Nanobody mutations at the surface of PsbQ

A helical phenylalanine, surrounded by aliphatic side chains and flanked by charged ones, marks this site on the target, the cyanobacterial photosystem II protein PsbQ. The binder is a nanobody. All structures and binding outcomes here are computed, not measured.

Target sequence: MLRVPGVVADLTTSLTVEEKVAFRRQSIRVMKEQFELATVAAKAQDYAIARDNFFVPGRRIWFMFGGTIKRQSPTLYEPLQSRLNRINTSLGQSRPQQNALMSDLQEVNRLMQQAVTTSDANL

Starting nanobody: QVQLVESGGGLVQPGGSLRLSCAASGSLNKYAIYGWYRQAPGKQRELVAHITGDGSTNYADSVKGRFTISRDNAKNTVYLQMNSLKPEDTAVYYCNEALYIEIRPGKYVKIPDDSWGQGTQVTVSS

Numbering runs sequentially along each chain, not by an antibody scheme. Every mutation is in the binder, and each design is compared with the parent sequence, the best so far.

Design 1. In CDR3, Val109 rests against target Leu15 and Phe23, Tyr108 grazes target Val7 and Val8, and Ala98 has no lasting contact. Do p.Ala98Gly, p.Tyr108Lys and p.Val109Asn strengthen, weaken or preserve binding? Result: They strengthen it, by this prediction, and enter the parent sequence. Asn109 keeps valine's partners and adds target Leu11, which binder Pro112 loses. Gly98 and Lys108 have no steady partners, so the contacts leave the gain unexplained.

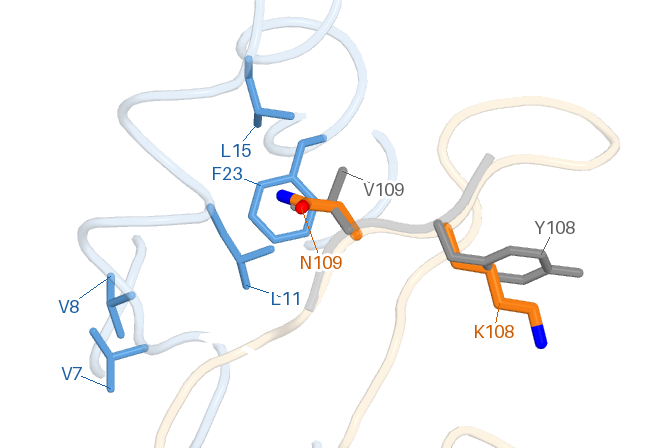
Mutations p.Val109Asn and p.Tyr108Lys appear with old side chains gray, new ones orange, and target Val7, Val8, Leu11, Leu15 and Phe23 blue. In every panel, a dashed line is a polar contact in that particular model; only those that persist from model to model count as bonds in the text.

Design 2. Binder Asn29, in CDR1, hydrogen-bonds to the target's Val56 backbone; in CDR3, Ile103 meets target Ala22 and Phe23, and Lys110 brushes target Leu11 and Phe23. What is the call on p.Asn29Leu, p.Ile103Asn and p.Lys110Ser: keep, cut or indifferent? Result: Cut; predicted binding worsens greatly. No reliable pose emerges, perhaps because leucine's side chain cannot hydrogen-bond and asparagine suits a nonpolar patch poorly.

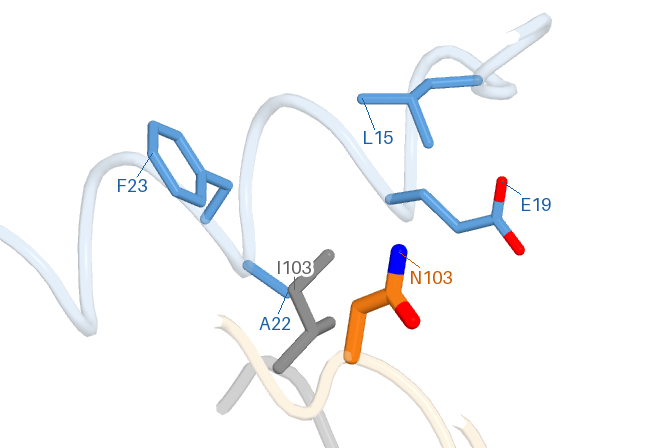
Mutation p.Ile103Asn is shown with target Leu15, Glu19, Ala22 and Phe23.

Design 3. Binder Asn29 bonds to target Val56, while CDR3's Leu99 lies against target Pro57 and Arg60, and its Ile111 against target Phe23, Ile61 and Met64. After p.Asn29Glu, p.Leu99Pro and p.Ile111Val, does predicted binding go down? Result: Yes, steeply. The binder's placement is uncertain. Proline may distort the loop, and valine may underfill the hydrophobic patch.

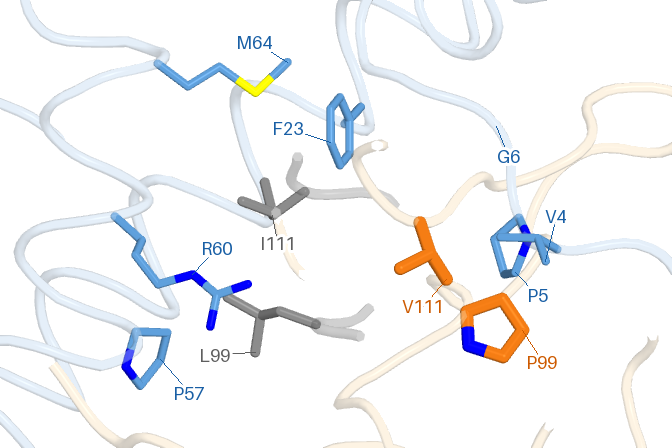
Mutations p.Ile111Val and p.Leu99Pro are overlaid on the parent pose with target Phe23, Pro57, Arg60 and Met64.

Design 4. CDR1's Tyr31 touches target Val30 and Gln34 and hydrogen-bonds to target Glu33; binder Leu99 and Ile111 cover the target's Pro57 and Phe23 patches. Is the p.Tyr31Lys, p.Leu99Ile, p.Ile111Lys variant a gain, a loss or neutral? Result: A large predicted loss. New contacts cannot be assigned, but putting charges against nonpolar surfaces is plausibly costly.

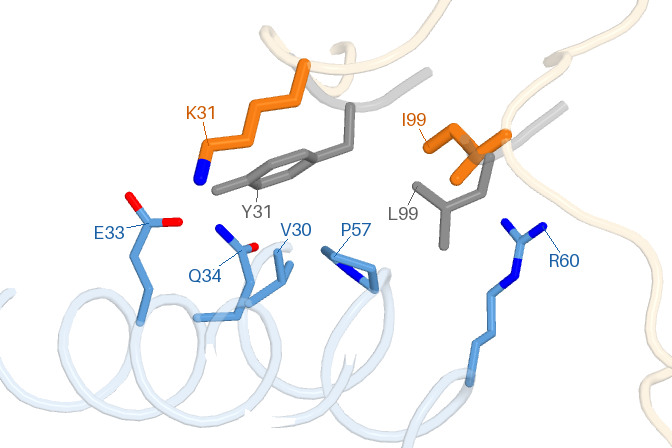
Mutations p.Leu99Ile and p.Tyr31Lys are overlaid on the parent pose with target Val30, Glu33, Pro57 and Arg60.

Design 5. CDR1's Ser27 hydrogen-bonds to target Asp52, binder Tyr31 does so to target Glu33, and binder Leu99 meets target Pro57 and Arg60. What is your estimate for p.Ser27Arg, p.Tyr31Ser and p.Leu99Lys: stronger, weaker or unchanged binding? Result: Much weaker, as computed, with no dependable pose. Losing the aromatic ring and placing lysine near target Arg60 could both hurt.

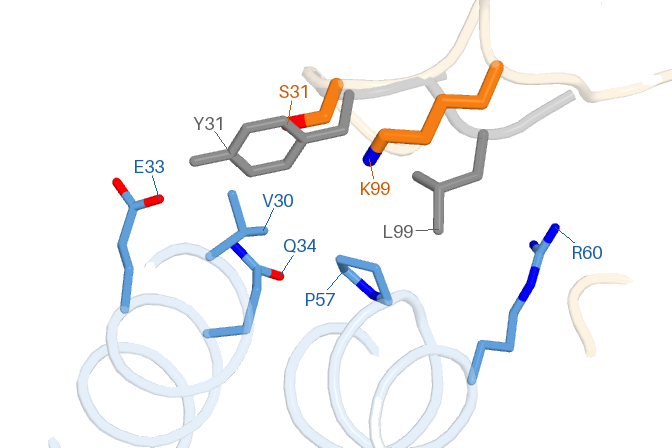
Mutations p.Tyr31Ser and p.Leu99Lys are overlaid on the parent pose with target Val30, Glu33, Pro57 and Arg60.

Design 6. Binder Gly26 skims target Asp52, binder Lys110 skims target Leu11 and Phe23, and CDR3's Asp113 makes a backbone hydrogen bond to target Arg60. Keep, cut or indifferent for p.Gly26Ala, p.Lys110Asn and p.Asp113Asn? Result: Cut; modelled binding is far worse. The binder shifts: Ala26 has no steady partner, Asn110 meets target Leu11, Asn113 only grazes target Arg60, and Asn109 leaves target Leu15. Losing the bond and the negative charge beside that arginine may contribute.

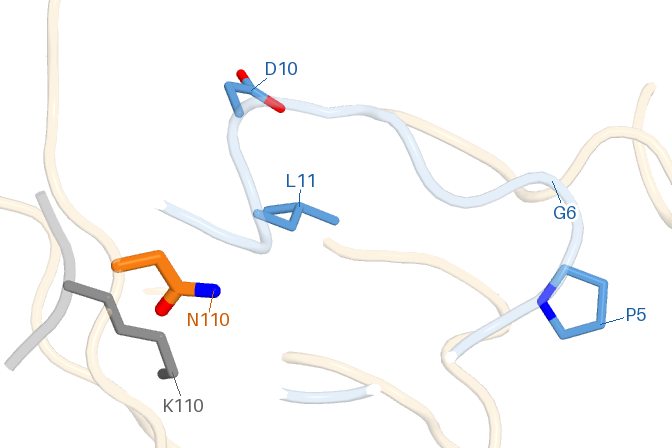
Mutation p.Lys110Asn is shown with target Pro5, Gly6, Asp10 and Leu11.

Design 7. Binder Tyr31 engages target Val30, Glu33 and Gln34; CDR3's Ile101 covers target Phe23, Gln26 and Val30, and its Asn109 target Leu11, Leu15 and Phe23. Does binding fall after p.Tyr31Ile, p.Ile101Phe and p.Asn109Phe? Result: Yes, it is predicted to fall sharply. The model offers no trustworthy arrangement; the new rings may crowd target Phe23.

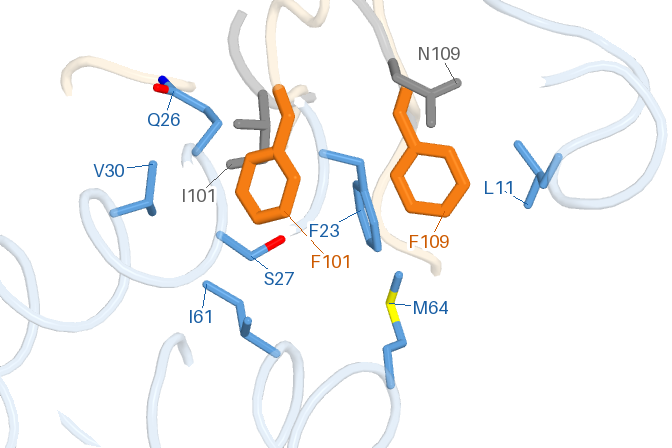
Mutations p.Ile101Phe and p.Asn109Phe appear with target Leu11, Phe23, Gln26 and Val30.

Design 8. Binder Asn29 bonds to target Val56; in CDR3, Glu102 brushes target Gln26 and Asn109 adjoins target Leu11, Leu15 and Phe23. How would you label p.Asn29Asp, p.Glu102Tyr and p.Asn109Thr: gain, loss or neutral? Result: A large computed loss. Without a credible pose, contacts cannot explain it.

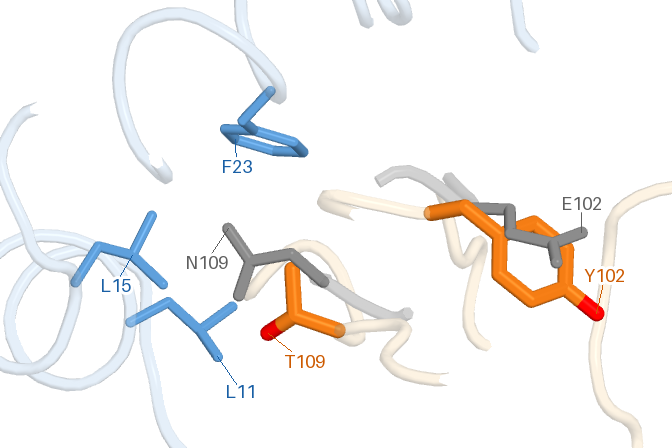
Mutations p.Asn109Thr and p.Glu102Tyr are overlaid on the parent pose with target Leu11, Leu15 and Phe23.

Design 9. CDR1's Gly26 skims target Asp52; in CDR3, Leu99 meets target Pro57 and Arg60, and Arg104 forms a salt bridge with target Glu19. Do p.Gly26Met, p.Leu99Thr and p.Arg104Met strengthen, weaken or preserve binding? Result: They strengthen it, by this prediction, and are carried forward. Met26 lies against target Asp52 and Val56, Thr99 keeps target Pro57 and hydrogen-bonds to target Arg60, and Met104 hardly reaches target Glu19. Binder Val2 gains target Val56 as binder Asn29 loses its bond there. Added packing and threonine's hydroxyl may together outweigh the lost bridge.

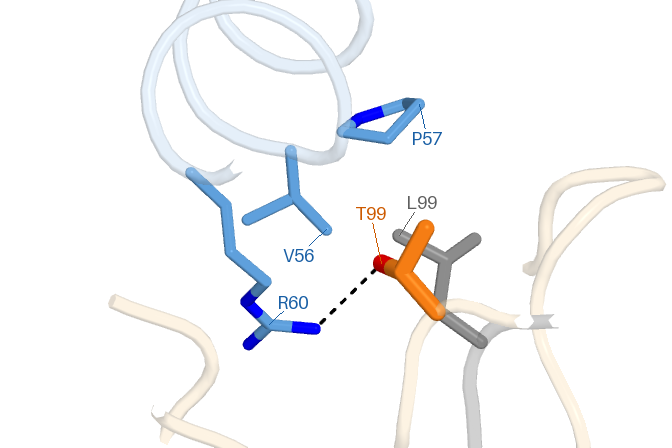
Mutation p.Leu99Thr is shown with target Val56, Pro57 and Arg60.

Design 10. Binder Tyr31 and Thr99 share target Pro57 and bond to target Glu33 and Arg60, respectively; binder Ile103 covers target Glu19, Ala22 and Phe23. What is the call on p.Tyr31Asn, p.Thr99Trp and p.Ile103Asp: keep, cut or indifferent? Result: Cut; expected binding worsens greatly, and the pose is unresolved. Tryptophan may be too bulky, and aspartate may repel target Glu19.

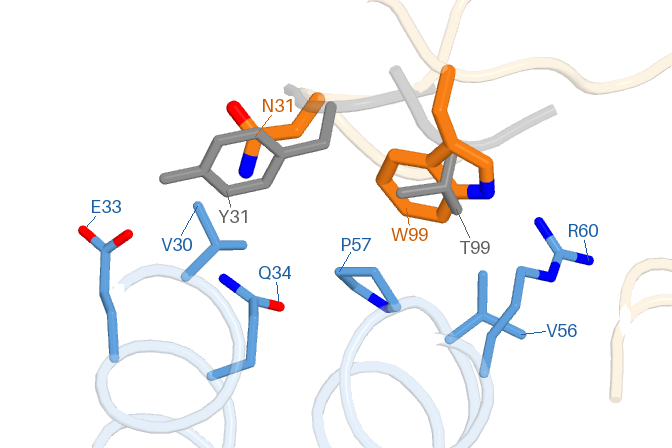
Mutations p.Thr99Trp and p.Tyr31Asn are overlaid on the parent pose with target Val30, Glu33, Pro57 and Arg60.

Design 11. In CDR3, Met104 grazes target Glu19, Asn109 meets target Phe23, and Ile111 touches target Phe23, Arg60, Ile61 and Met64. After p.Met104Arg, p.Asn109Ile and p.Ile111Leu, does predicted binding go down? Result: No, it goes up, and this becomes the parent sequence. Arg104 restores the salt bridge, Ile109 spans target Leu15 and Phe23, and Leu111 keeps its predecessor's partners except target Met64. Binder Ile33 and Lys108 gain target Val8, and binder Asn58 gains target Val7. Charge pairing and nonpolar coverage may both help.

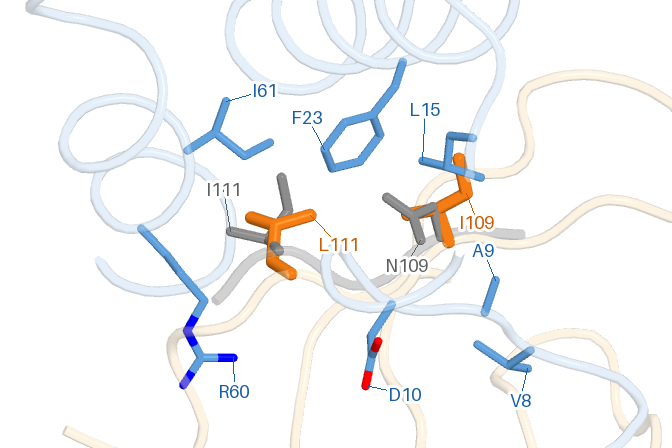
Mutations p.Ile111Leu and p.Asn109Ile appear with target Leu15, Phe23, Arg60 and Ile61.

Design 12. CDR2's Asn58 touches target Val7; in CDR3, Leu111 meets target Phe23, Arg60 and Ile61, and Pro112 target Leu11 and Met64. Are p.Asn58Thr, p.Leu111Phe and p.Pro112Glu a gain, a loss or neutral? Result: A predicted loss. Phe111 adds target Met64 and Phe65, but Thr58 and Glu112 disengage, and binder Lys108 loses its backbone bond with target Ala9. Loosening the target's N-terminal loop may cost more than the ring adds.

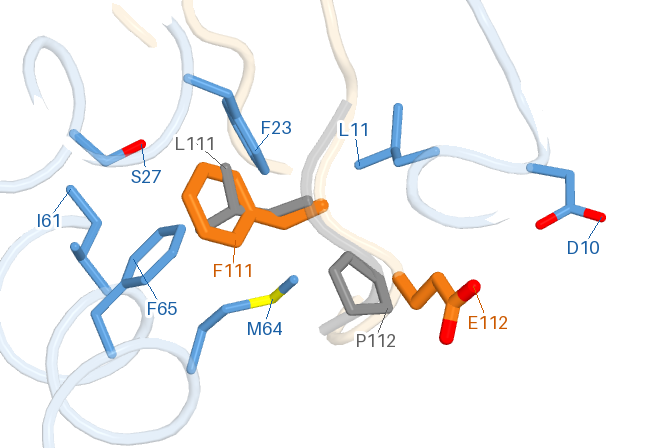
Mutations p.Leu111Phe and p.Pro112Glu appear with target Leu11, Phe23, Met64 and Phe65.

Design 13. Binder Ser27 hydrogen-bonds to target Asp52, binder Asn58 touches target Val7, and binder Lys110 pairs backbones with target Ala9. What is your estimate for p.Ser27Arg, p.Asn58Ile and p.Lys110Tyr: stronger, weaker or unchanged binding? Result: Much weaker, as modelled. Arg27 keeps a backbone bond to target Asp52 and reaches target Ile49, but Ile58 loses contact and Tyr110 merely brushes target Leu11. The binder moves, and its Lys107 loses a salt bridge with target Glu19, suggesting disruption across the interface.

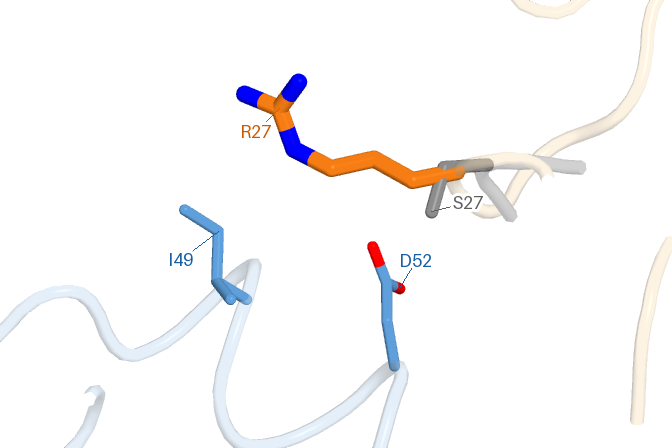
Mutation p.Ser27Arg is shown with target Ile49 and Asp52.

Design 14. In CDR3, Lys108 holds target Val8 and Ala9, Ile109 covers target Leu15 and Phe23, and Ser115 skims target Arg60. Keep, cut or indifferent for p.Lys108Arg, p.Ile109Asp and p.Ser115Gly? Result: Cut; predicted binding is far worse, with no reliable placement. Neutral asparagine is tolerated at binder position 109, so burying aspartate's charge is a plausible cause.

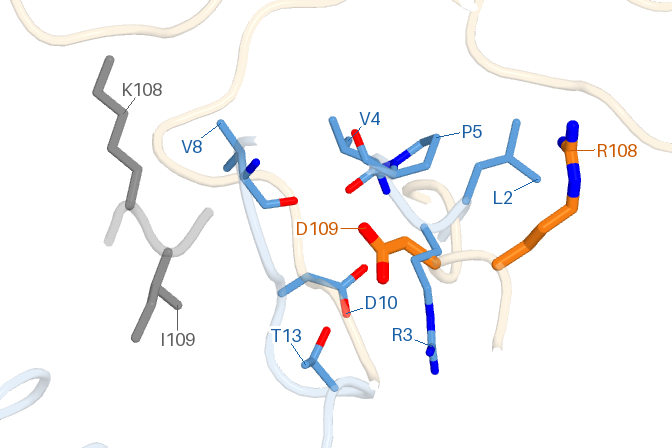
Mutations p.Ile109Asp and p.Lys108Arg are overlaid on the parent pose with target Val8, Asp10 and Thr13.

Design 15. CDR1's Ile33 touches target Val8; in CDR3, Pro112 meets target Leu11 and Met64, and Asp113 holds target Arg60 by a salt bridge and a backbone bond. Does binding drop after p.Ile33Ala, p.Pro112Arg and p.Asp113Leu? Result: Yes, it is predicted to drop. Ala33 loses contact, Arg112 retains only target Met64, and Leu113 leans on target Arg60 and Phe63. Binder Lys108 releases target Val8 and Ala9. The new packing probably cannot replace the lost polar bonds and loop contacts.

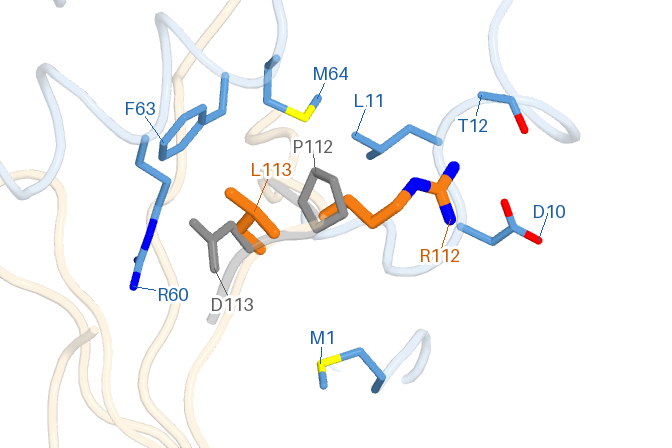
Mutations p.Asp113Leu and p.Pro112Arg appear with target Leu11, Arg60, Phe63 and Met64.

Design 11 is the best overall and is predicted to bind far better than the start. It carries p.Gly26Met, p.Ala98Gly, p.Leu99Thr, p.Tyr108Lys, p.Val109Ile and p.Ile111Leu, none of them tested alone.

Final nanobody: QVQLVESGGGLVQPGGSLRLSCAASMSLNKYAIYGWYRQAPGKQRELVAHITGDGSTNYADSVKGRFTISRDNAKNTVYLQMNSLKPEDTAVYYCNEGTYIEIRPGKKIKLPDDSWGQGTQVTVSS

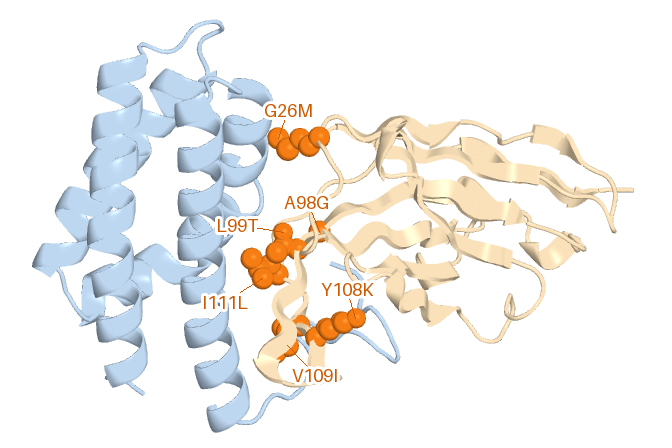
The final complex shows the target pale blue, the binder pale orange, and side chains differing from the start as orange spheres.

The predictions favor aliphatic binder side chains around target Phe23: Ile101, Ile103, Ile109 and Leu111. Polar partners border this core, with binder Glu97, Thr99 and Asp113 at target Arg60, and binder Arg104 and Lys107 at target Glu19, although one improved design lacks Arg104. In CDR1, they favor Met26 and Ser27 beside target Asp52, and Tyr31, whose ring and hydroxyl suit target Val30 and Glu33. The target's N-terminal loop is best held by binder Pro112 and by backbone bonds from binder positions 108 and 110.

The predictions disfavor combinations that put charges at binder positions 103, 109, 111 or 112, add aromatic bulk around target Phe23, replace binder Tyr31, or remove the binder's acidic side chain at 113.